# Shaping a minibinder against ATPase P

Target, ATPase P from Desulfobacteraceae (possibly a single domain): MTIENILFDYNGTLAVDGIPVAGVREKINTHAGKVNFHVITADTFGTVNKALSETACRVVTIPVEDQAKAKAAYLERLGPSVTLACGNGANDEITLKNAALGVAVMLEEGVNTRALMASDLVIRDILDLFAYLEKPGRVTACLRT

Starting binder, 76 residues: QHHKTKEELAIEAFYEKKKDPLRAPEAVDIEKVMDEFKNGGLSIEQFFDAQDAVQDGYDPFADALVAQERAALAAL

Backbone model:
Amino acid sequence: MTIENILFDYNGTLAVDGIPVAGVREKINTHAGKVNFHVITADTFGTVNKALSETACRVVTIPVEDQAKAKAAYLERLGPSVTLACGNGANDEITLKNAALGVAVMLEEGVNTRALMASDLVIRDILDLFAYLEKPGRVTACLRT
Amino acid sequence: QHHKTKEELAIEAFYEKKKDPLRAPEAVDIEKVMDEFKNGGLSIEQFFDAQDAVQDGYDPFADALVAQERAALAAL
């Protein structure tokens, strides 16, 4: 499995109360030469773009309505078989199920149970995601059957 | 540059020159792209293409020209 893209939801995944988790922007920038980072949001006011200024990622804005459908369409555009998806909400269920690796993120805002059940693994700290890129054996051990 | 062929560079230069009259003086608001999508004027793929254009500093409604460039590159 070769991961070319990482697709993040913003609130509850990269951010708590709209503020990026400390260190996450630096981690994205450190790994930007290895993978393409995408952040998907329903924020049309530019708040997410501003919060992620100078961060090497593509911010994708979607309608507030039918977010699950738009997220799934964006995953198809990226290529599910080469994309790792991260999310926490009910509208991430399809994306987490269909991505090559679905990661449910359980920050202080919690994680939706449908998203959790659709995912391949759960992390409590978004920074632990970057350990896959740094120490791939950790993810392999978690997925061992 | 060393990762692109002479033909790819020529195609890119040709379309960059054609895009100049269509380049917006200021970035078009994502809200306008969103409104067009909600009104049924864009497919989901056109919507994502238009957003890429906004972030790259181009007129998002110049999709036809961008699509022509992409098709020319794919034919190589």
């Amino acid at each position: 499995m070769t991961i070319e893209n990482i697709l993040f939801d913003y609130n509850g995944t990269l951010a708590v109360d709209g503020i990026p988790v400390a260190g996450v922007r630096e981690k994205i920038n450190t790994h930007a030469g290895k993978v393409n980072f995408h952040v998907i949001t329903a924020d049309t006011f530019g708040t997410v773009n501003k919060a992620l200024s100078e961060t090497a990622c593509r911010v994708v804005t979607i309608p507030v309505e039918d977010q699950a459908k738009a997220k799934a369409a964006y995953l198809e555009r990226l290529g599910p078989s080469v994309t790792l998806a991260c999310g926490n909400g009910a509208n991430d269920e399809i994306t987490l199920k269909n991505a090559a690796l679905g990661v449910a993120v359980m920050l202080e805002e919690g994680v939706n149970t449908r998203a959790l059940m659709a995912s391949d693994l759960v992390i409590r700290d978004i920074l632990d995601l970057f350990a896959y890129l740094e120490k791939p054996g950790r993810v392999t051990a978690c997925l061992r059957t | 540059q060393h990762h692109k062929t002479k033909e790819e560079l020529a195609i890119e230069a040709f379309y960059e020159k054609k895009k100049d009259p269509l380049r917006a003086p200021e970035a078009v608001d994502i809200e306008k792209v969103m409104d067009e999508f909600k009104n049924g004027g864009l497919s989901i793929e056109q919507f994502f293409d238009a957003q890429d254009a906004v972030q790259d500093g181009y007129d998002p409604f110049a999709d036809a020209l961008v699509a022509q460039e992409r098709a020319a590159l794919a034919a190589l």

The target site centres on a strand running from Arg58 to Ile62, followed by Pro63. Nearby, one helix carries Ala70, Ala73, Tyr74 and Arg77, and another carries Phe45, Gly46, Asn49 and Lys50, with Ser53 and Glu54 just beyond. The binder meets this surface with two helices.

All structures and changes in binding here are computed, not measured. Each trial makes one replacement in the template, the best design so far, and is compared with it.

## Around the target's Pro63 and Arg77

Trial 1. What does serine in place of the binder's Phe47, in helix 2, do?

Prediction: A large loss. The phenyl ring rests against target Ile62 and Pro63, and with serine no reliable binding pose emerges. A small polar group probably cannot cover this nonpolar patch.

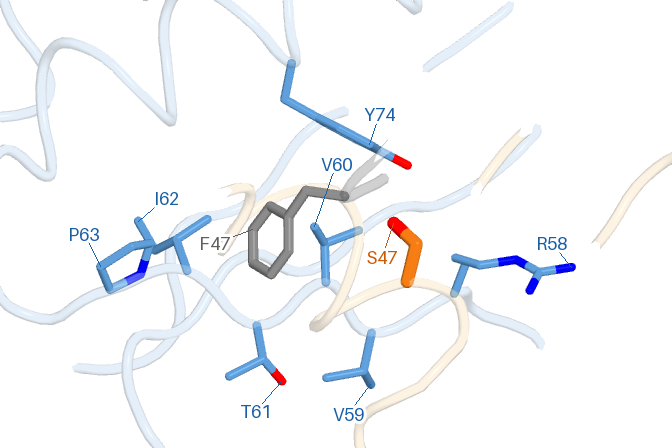
Serine in place of Phe47, overlaid on the earlier pose near target Thr61, Ile62 and Pro63, with the old side chain gray, the new one orange and target residues blue. Throughout, dashed lines are the polar contacts of just the one model drawn; the text goes by what most predictions agree on, which may be fewer bonds.

Trial 2. How does tyrosine fare in place of Glu45, in binder helix 2?

Prediction: The score is essentially unchanged, so the template stays. A salt bridge to target Arg77 gives way to packing against Ala73 and Arg77, while binder Ile11 and Phe14 pick up contacts elsewhere. These exchanges may cancel out.

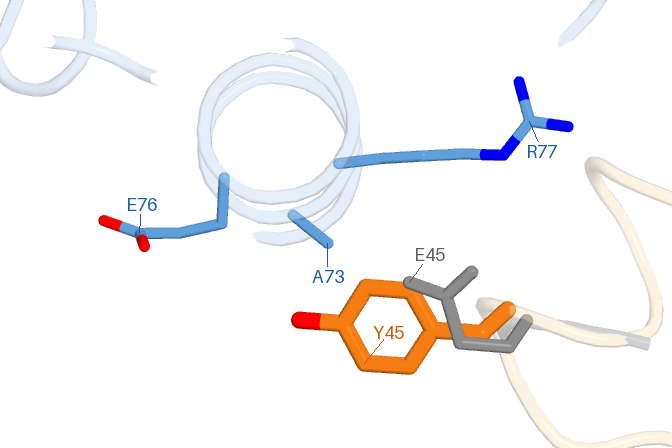
Tyrosine in place of Glu45, beside target Ala73, Glu76 and Arg77.

Trial 3. What follows from methionine in place of Phe37, in binder helix 1?

Prediction: The variant is inferior by the score. Phe37 lies against target Pro63, whereas methionine leaves the pose uncertain. Aromatic faces stack well on proline, which a flexible chain may fail to imitate.

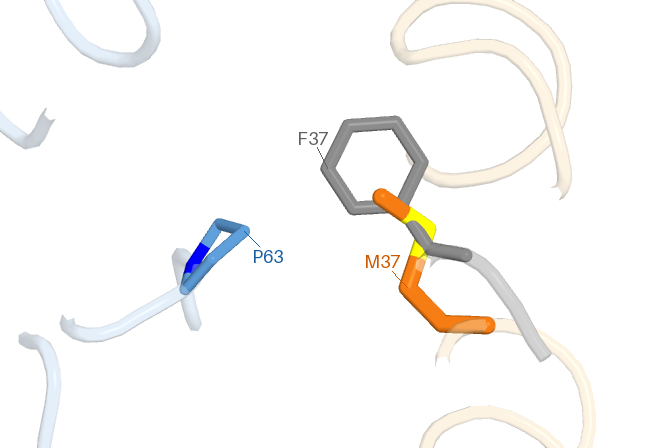
Methionine in place of Phe37, beside target Pro63.

Trial 4. What about valine in place of Phe48, in binder helix 2?

Prediction: The predicted loss is large. Phe48 nestles among target Val60, Ala73, Tyr74 and Arg77, and the valine variant finds no dependable pose. Valine is hydrophobic too, but presumably too short to span these residues.

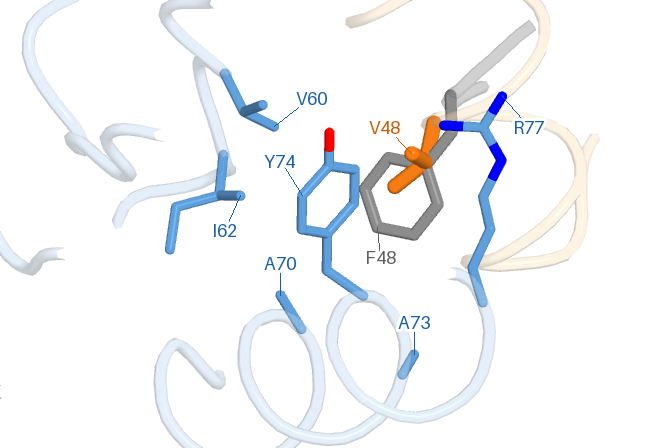
Valine in place of Phe48, among target Val60, Ala73, Tyr74 and Arg77.

Trial 5. How does histidine do in place of the binder's Phe37?

Prediction: A loss, with no convincing pose to preserve the contact on target Pro63. Histidine is aromatic but smaller and more polar. Together with methionine, it suggests that this spot prefers a ring that is also hydrophobic.

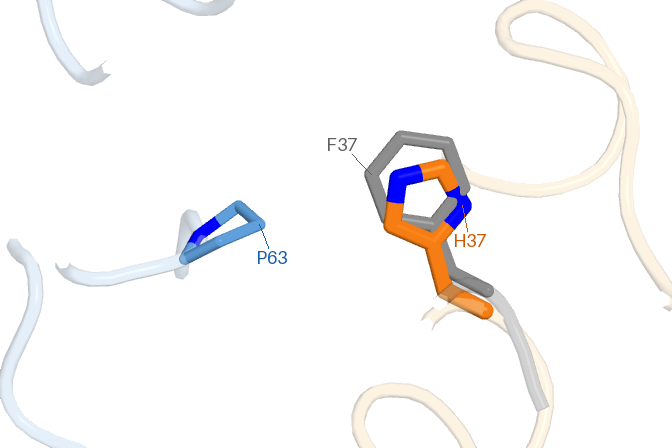
Histidine in place of Phe37, beside target Pro63.

Trial 6. What comes of aspartate in place of the binder's Glu45?

Prediction: It is superior by the score, and Asp45 enters the template. The shorter acid gives up the salt bridge and only grazes target Arg77. Elsewhere, binder Lys19 pairs with target Glu54, and binder Asp20 and Arg23 engage target Lys50. These distant contacts may explain the gain, though how the replacement produces them is unclear.

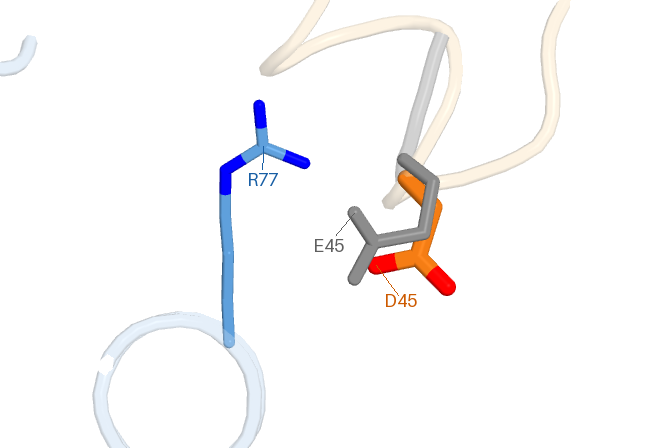
Aspartate in place of Glu45, beside target Arg77.

## Along the target's strand

Trial 7. What happens with lysine in place of Gln55, in binder helix 2?

Prediction: No real change, and Gln55 stays. Glutamine leans on target Arg58 and hydrogen-bonds to the backbone of Val59. Lysine loses that bond but lies against both residues, which may compensate.

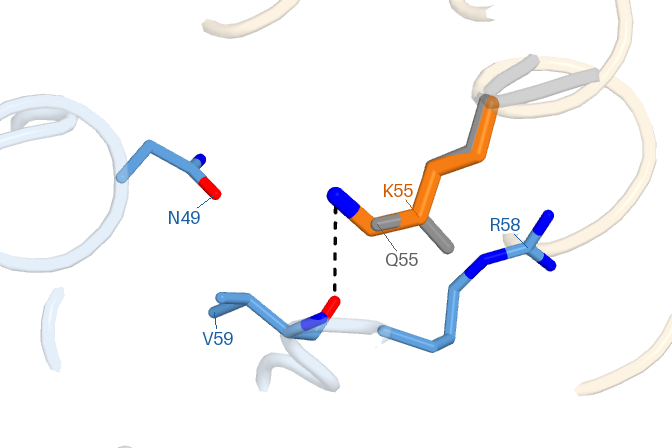
Lysine in place of Gln55, near target Asn49, Arg58 and Val59.

Trial 8. And threonine in place of Asp56, in the same binder helix?

Prediction: This variant is far inferior by the score. Asp56 forms a salt bridge with target Arg58, and with neutral threonine the pose becomes unreliable. The charge pair is probably important, although threonine also suits helices poorly.

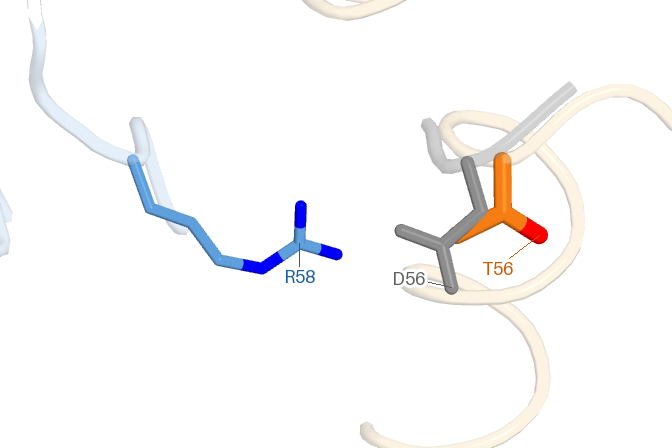
Threonine in place of Asp56, beside target Arg58.

Trial 9. What is the effect of methionine in place of the binder's Phe47?

Prediction: The score holds about level, and Phe47 is kept. The ring covers target Thr61, Ile62 and Pro63, while methionine just brushes Thr61 and Pro63. Binder Asp45 gains a salt bridge to target Arg77, perhaps offsetting the looser fit.

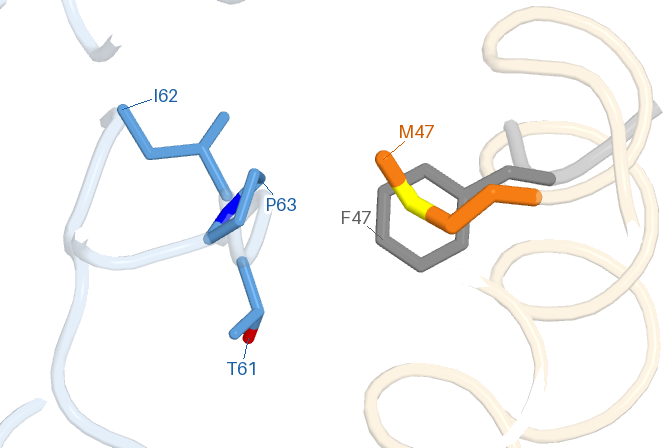
Methionine in place of Phe47, beside target Thr61, Ile62 and Pro63.

## Helix 1 and the target's Phe45

Trial 10. What results from methionine in place of Ile30, in binder helix 1?

Prediction: A gain, so Met30 is carried forward. Isoleucine sits on target Thr61, whereas the longer methionine reaches target Phe45, a good partner for its sulfur-bearing chain. Binder Glu26 and Gln55 also settle against that ring, and binder Gln51 trades packing on the strand for a hydrogen bond to Thr61. Covering the ring plausibly outweighs the packing lost, including that of binder Arg23 on target Lys50.

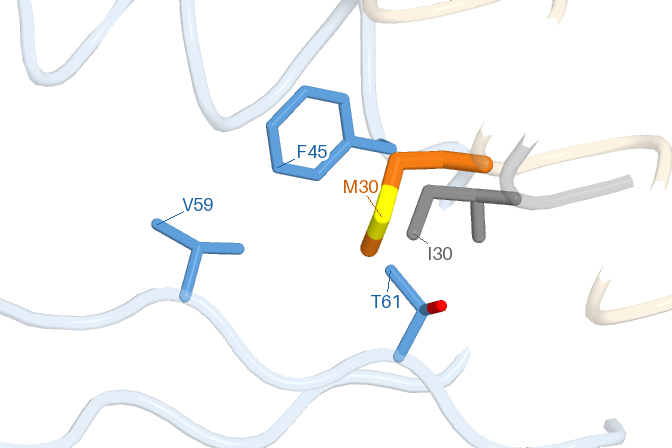
Methionine in place of Ile30, near target Phe45, Val59 and Thr61.

Trial 11. Does asparagine in place of Asp35, in binder helix 1, matter?

Prediction: The two are about even by the score, and the template stands. Neither side chain makes lasting contact with the target, so the charge seems dispensable.

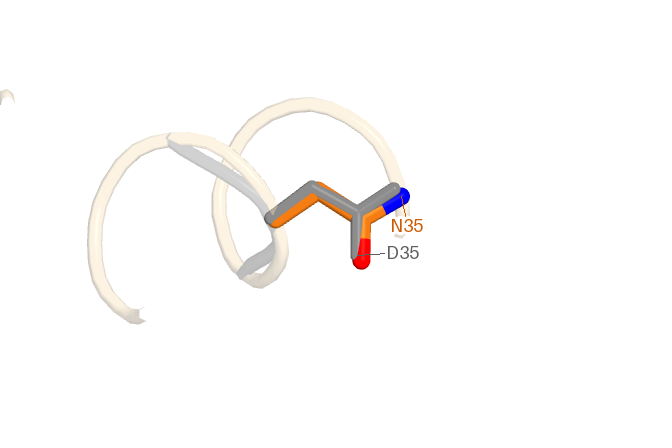
Asparagine in place of Asp35, with no target residue close enough to draw.

Trial 12. How does proline fare in place of Glu31, also in binder helix 1?

Prediction: A large loss. Glutamate lightly touches target Thr44 and Phe45, and proline holds no steady contact. The pose moves, separating binder Lys19, Arg23 and Glu26 from target Glu54, Ser53 and Phe45, respectively. Proline lacks a backbone hydrogen-bond donor and probably distorts the helix.

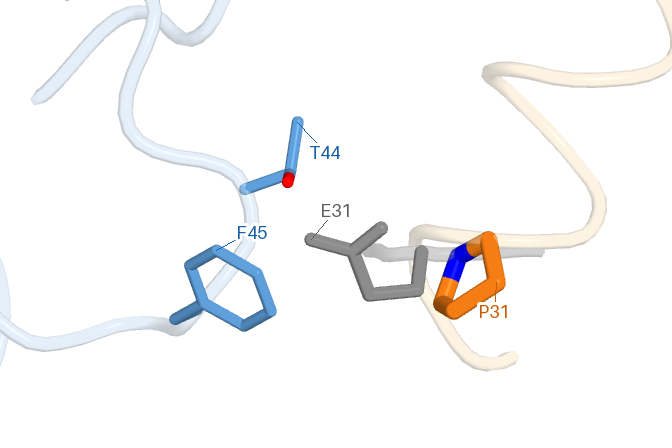
Proline in place of Glu31, near target Thr44 and Phe45.

Trial 13. What does aspartate in place of the binder's Met30 do?

Prediction: By the score, it is much inferior. Packing on target Phe45 is replaced by glancing contact with Asn49 and Thr61. The binder shifts and loses the same three helix 1 contacts. A short, charged group is likely a poor cover for an aromatic face.

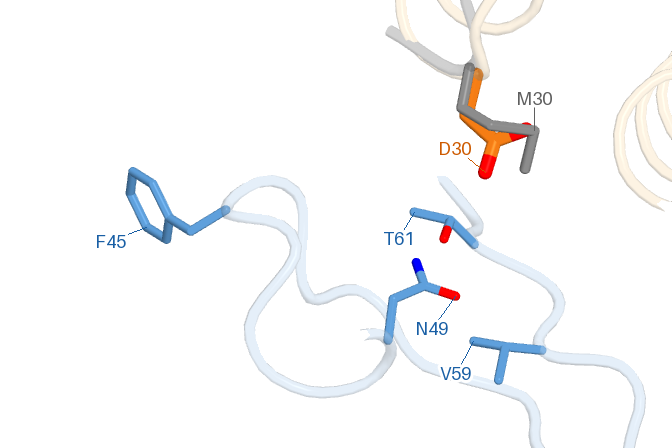
Aspartate in place of Met30, near target Phe45, Asn49 and Thr61.

Trial 14. What about valine in place of Ala27, in binder helix 1?

Prediction: The result is a large predicted loss. Alanine skims target Phe45 and Gly46, but valine keeps neither contact. The pose slips, again detaching binder Lys19, Arg23 and Glu26. Branching right beside the backbone may strain the helix or crowd this close approach.

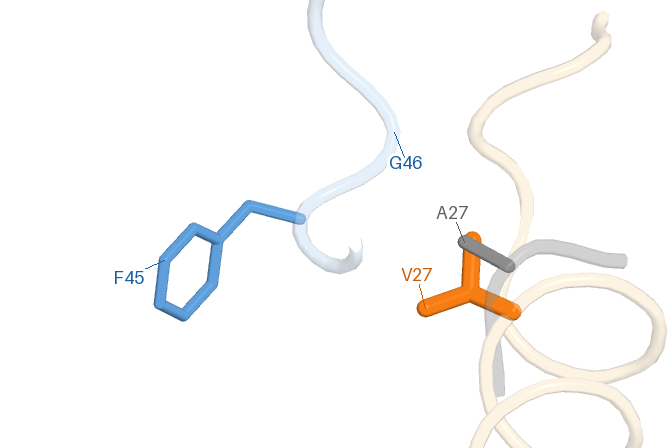
Valine in place of Ala27, near target Phe45 and Gly46.

## Across both binder helices

Trial 15. What follows from leucine in place of the binder's Phe47?

Prediction: A large loss. Firm packing on target Ile62 and Pro63 dwindles to slight contact with Thr61 and Pro63, and the displaced binder loses those three helix 1 contacts. Methionine is tolerated with similarly light contact, albeit in an earlier template, so its flexibility may let it fit where branched leucine cannot.

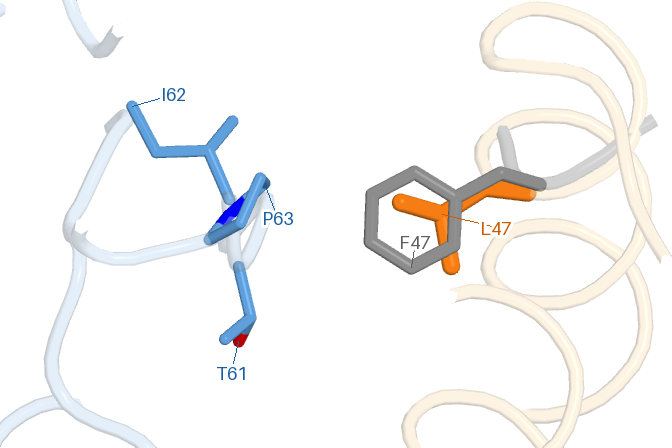
Leucine in place of Phe47, beside target Thr61, Ile62 and Pro63.

Trial 16. And leucine in place of the binder's Ala27?

Prediction: Neither gain nor loss, so Ala27 remains. Leucine turns a light touch on target Phe45 and Gly46 into real packing. It is larger than valine but branches farther out, suggesting that shape matters more than bulk here.

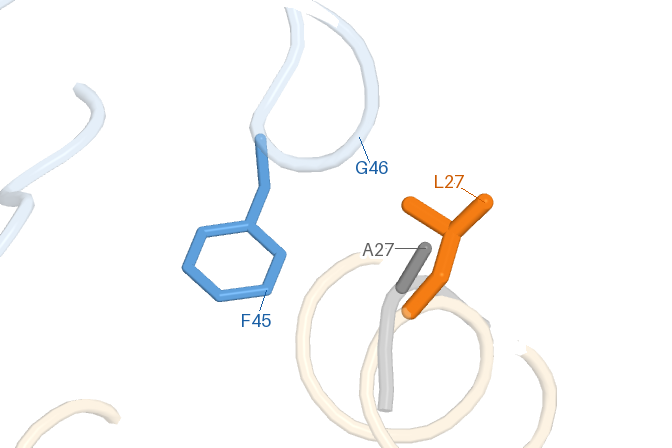
Leucine in place of Ala27, near target Phe45 and Gly46.

Trial 17. What happens with alanine in place of Pro21, in binder helix 1?

Prediction: The variant is far superior by the score and becomes the template. Neither residue stays in contact with the target, yet binder Arg23 regains its packing on target Lys50 and binder Glu26 hydrogen-bonds to target Asn49. Alanine may let the helix adopt a shape that presents these neighbours better.

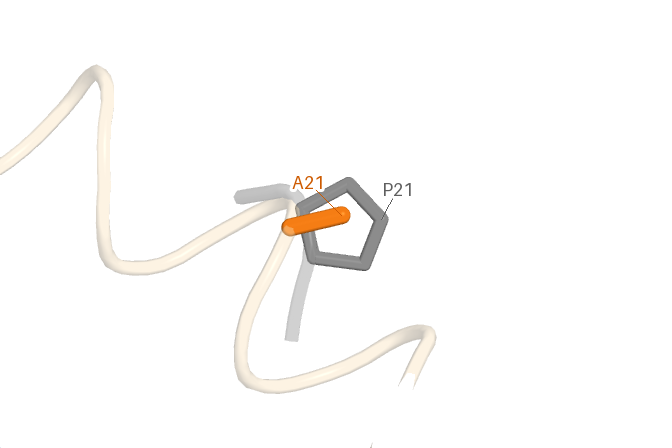
Alanine in place of Pro21, with no target residue close enough to draw.

Trial 18. How does tyrosine do in place of Ile44, in binder helix 2?

Prediction: The score barely moves, and Ile44 stays. Both side chains lie on target Ala70 and Ala73. Tyrosine also reaches target Lys69, apparently to little benefit.

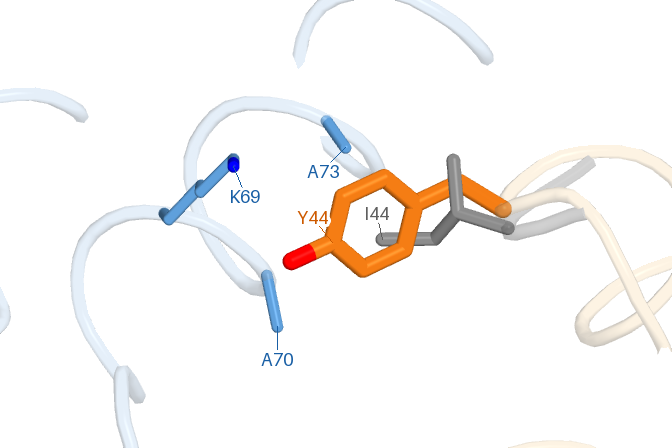
Tyrosine in place of Ile44, beside target Lys69, Ala70 and Ala73.

## What the target wants

The best design carries Ala21, Met30 and Asp45, and shows a large predicted gain over the start, with a confidently modelled interface.

Final binder: QHHKTKEELAIEAFYEKKKDALRAPEAVDMEKVMDEFKNGGLSIDQFFDAQDAVQDGYDPFADALVAQERAALAAL

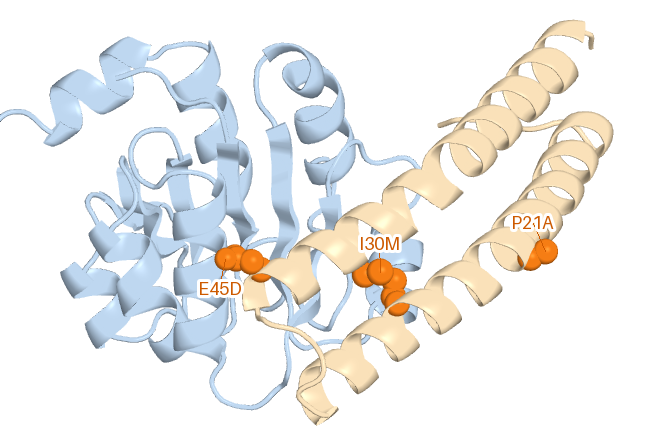
The final complex, with the target pale blue, the binder pale orange and side chains that differ from the start as orange spheres.

The predictions favor a hydrophobic core: binder Phe37 on target Pro63, Phe47 along target Thr61 to Pro63, and Phe48 between the target's strand and the helix bearing Tyr74. Methionine is tolerated at binder position 47 and preferred at 30, where it reaches target Phe45.

Around this core, they favor acids facing the target's arginines, with binder Asp52, Asp56 and Asp59 at Arg58, and Asp49 and Asp52 at Arg77. Of these, only Asp56 is tested. Binder position 45 does best with aspartate, even without a salt bridge. The better designs also hold binder Lys19, Asp20, Arg23 and Glu26 against the target from Phe45 to Glu54, apparently helped by alanine at binder position 21.

Binder positions 35, 44 and 55 accept the alternatives tried. The predictions argue against proline at 21 or 31, valine at 27 or 48, aspartate at 30, methionine or histidine at 37, serine or leucine at 47, and threonine at 56.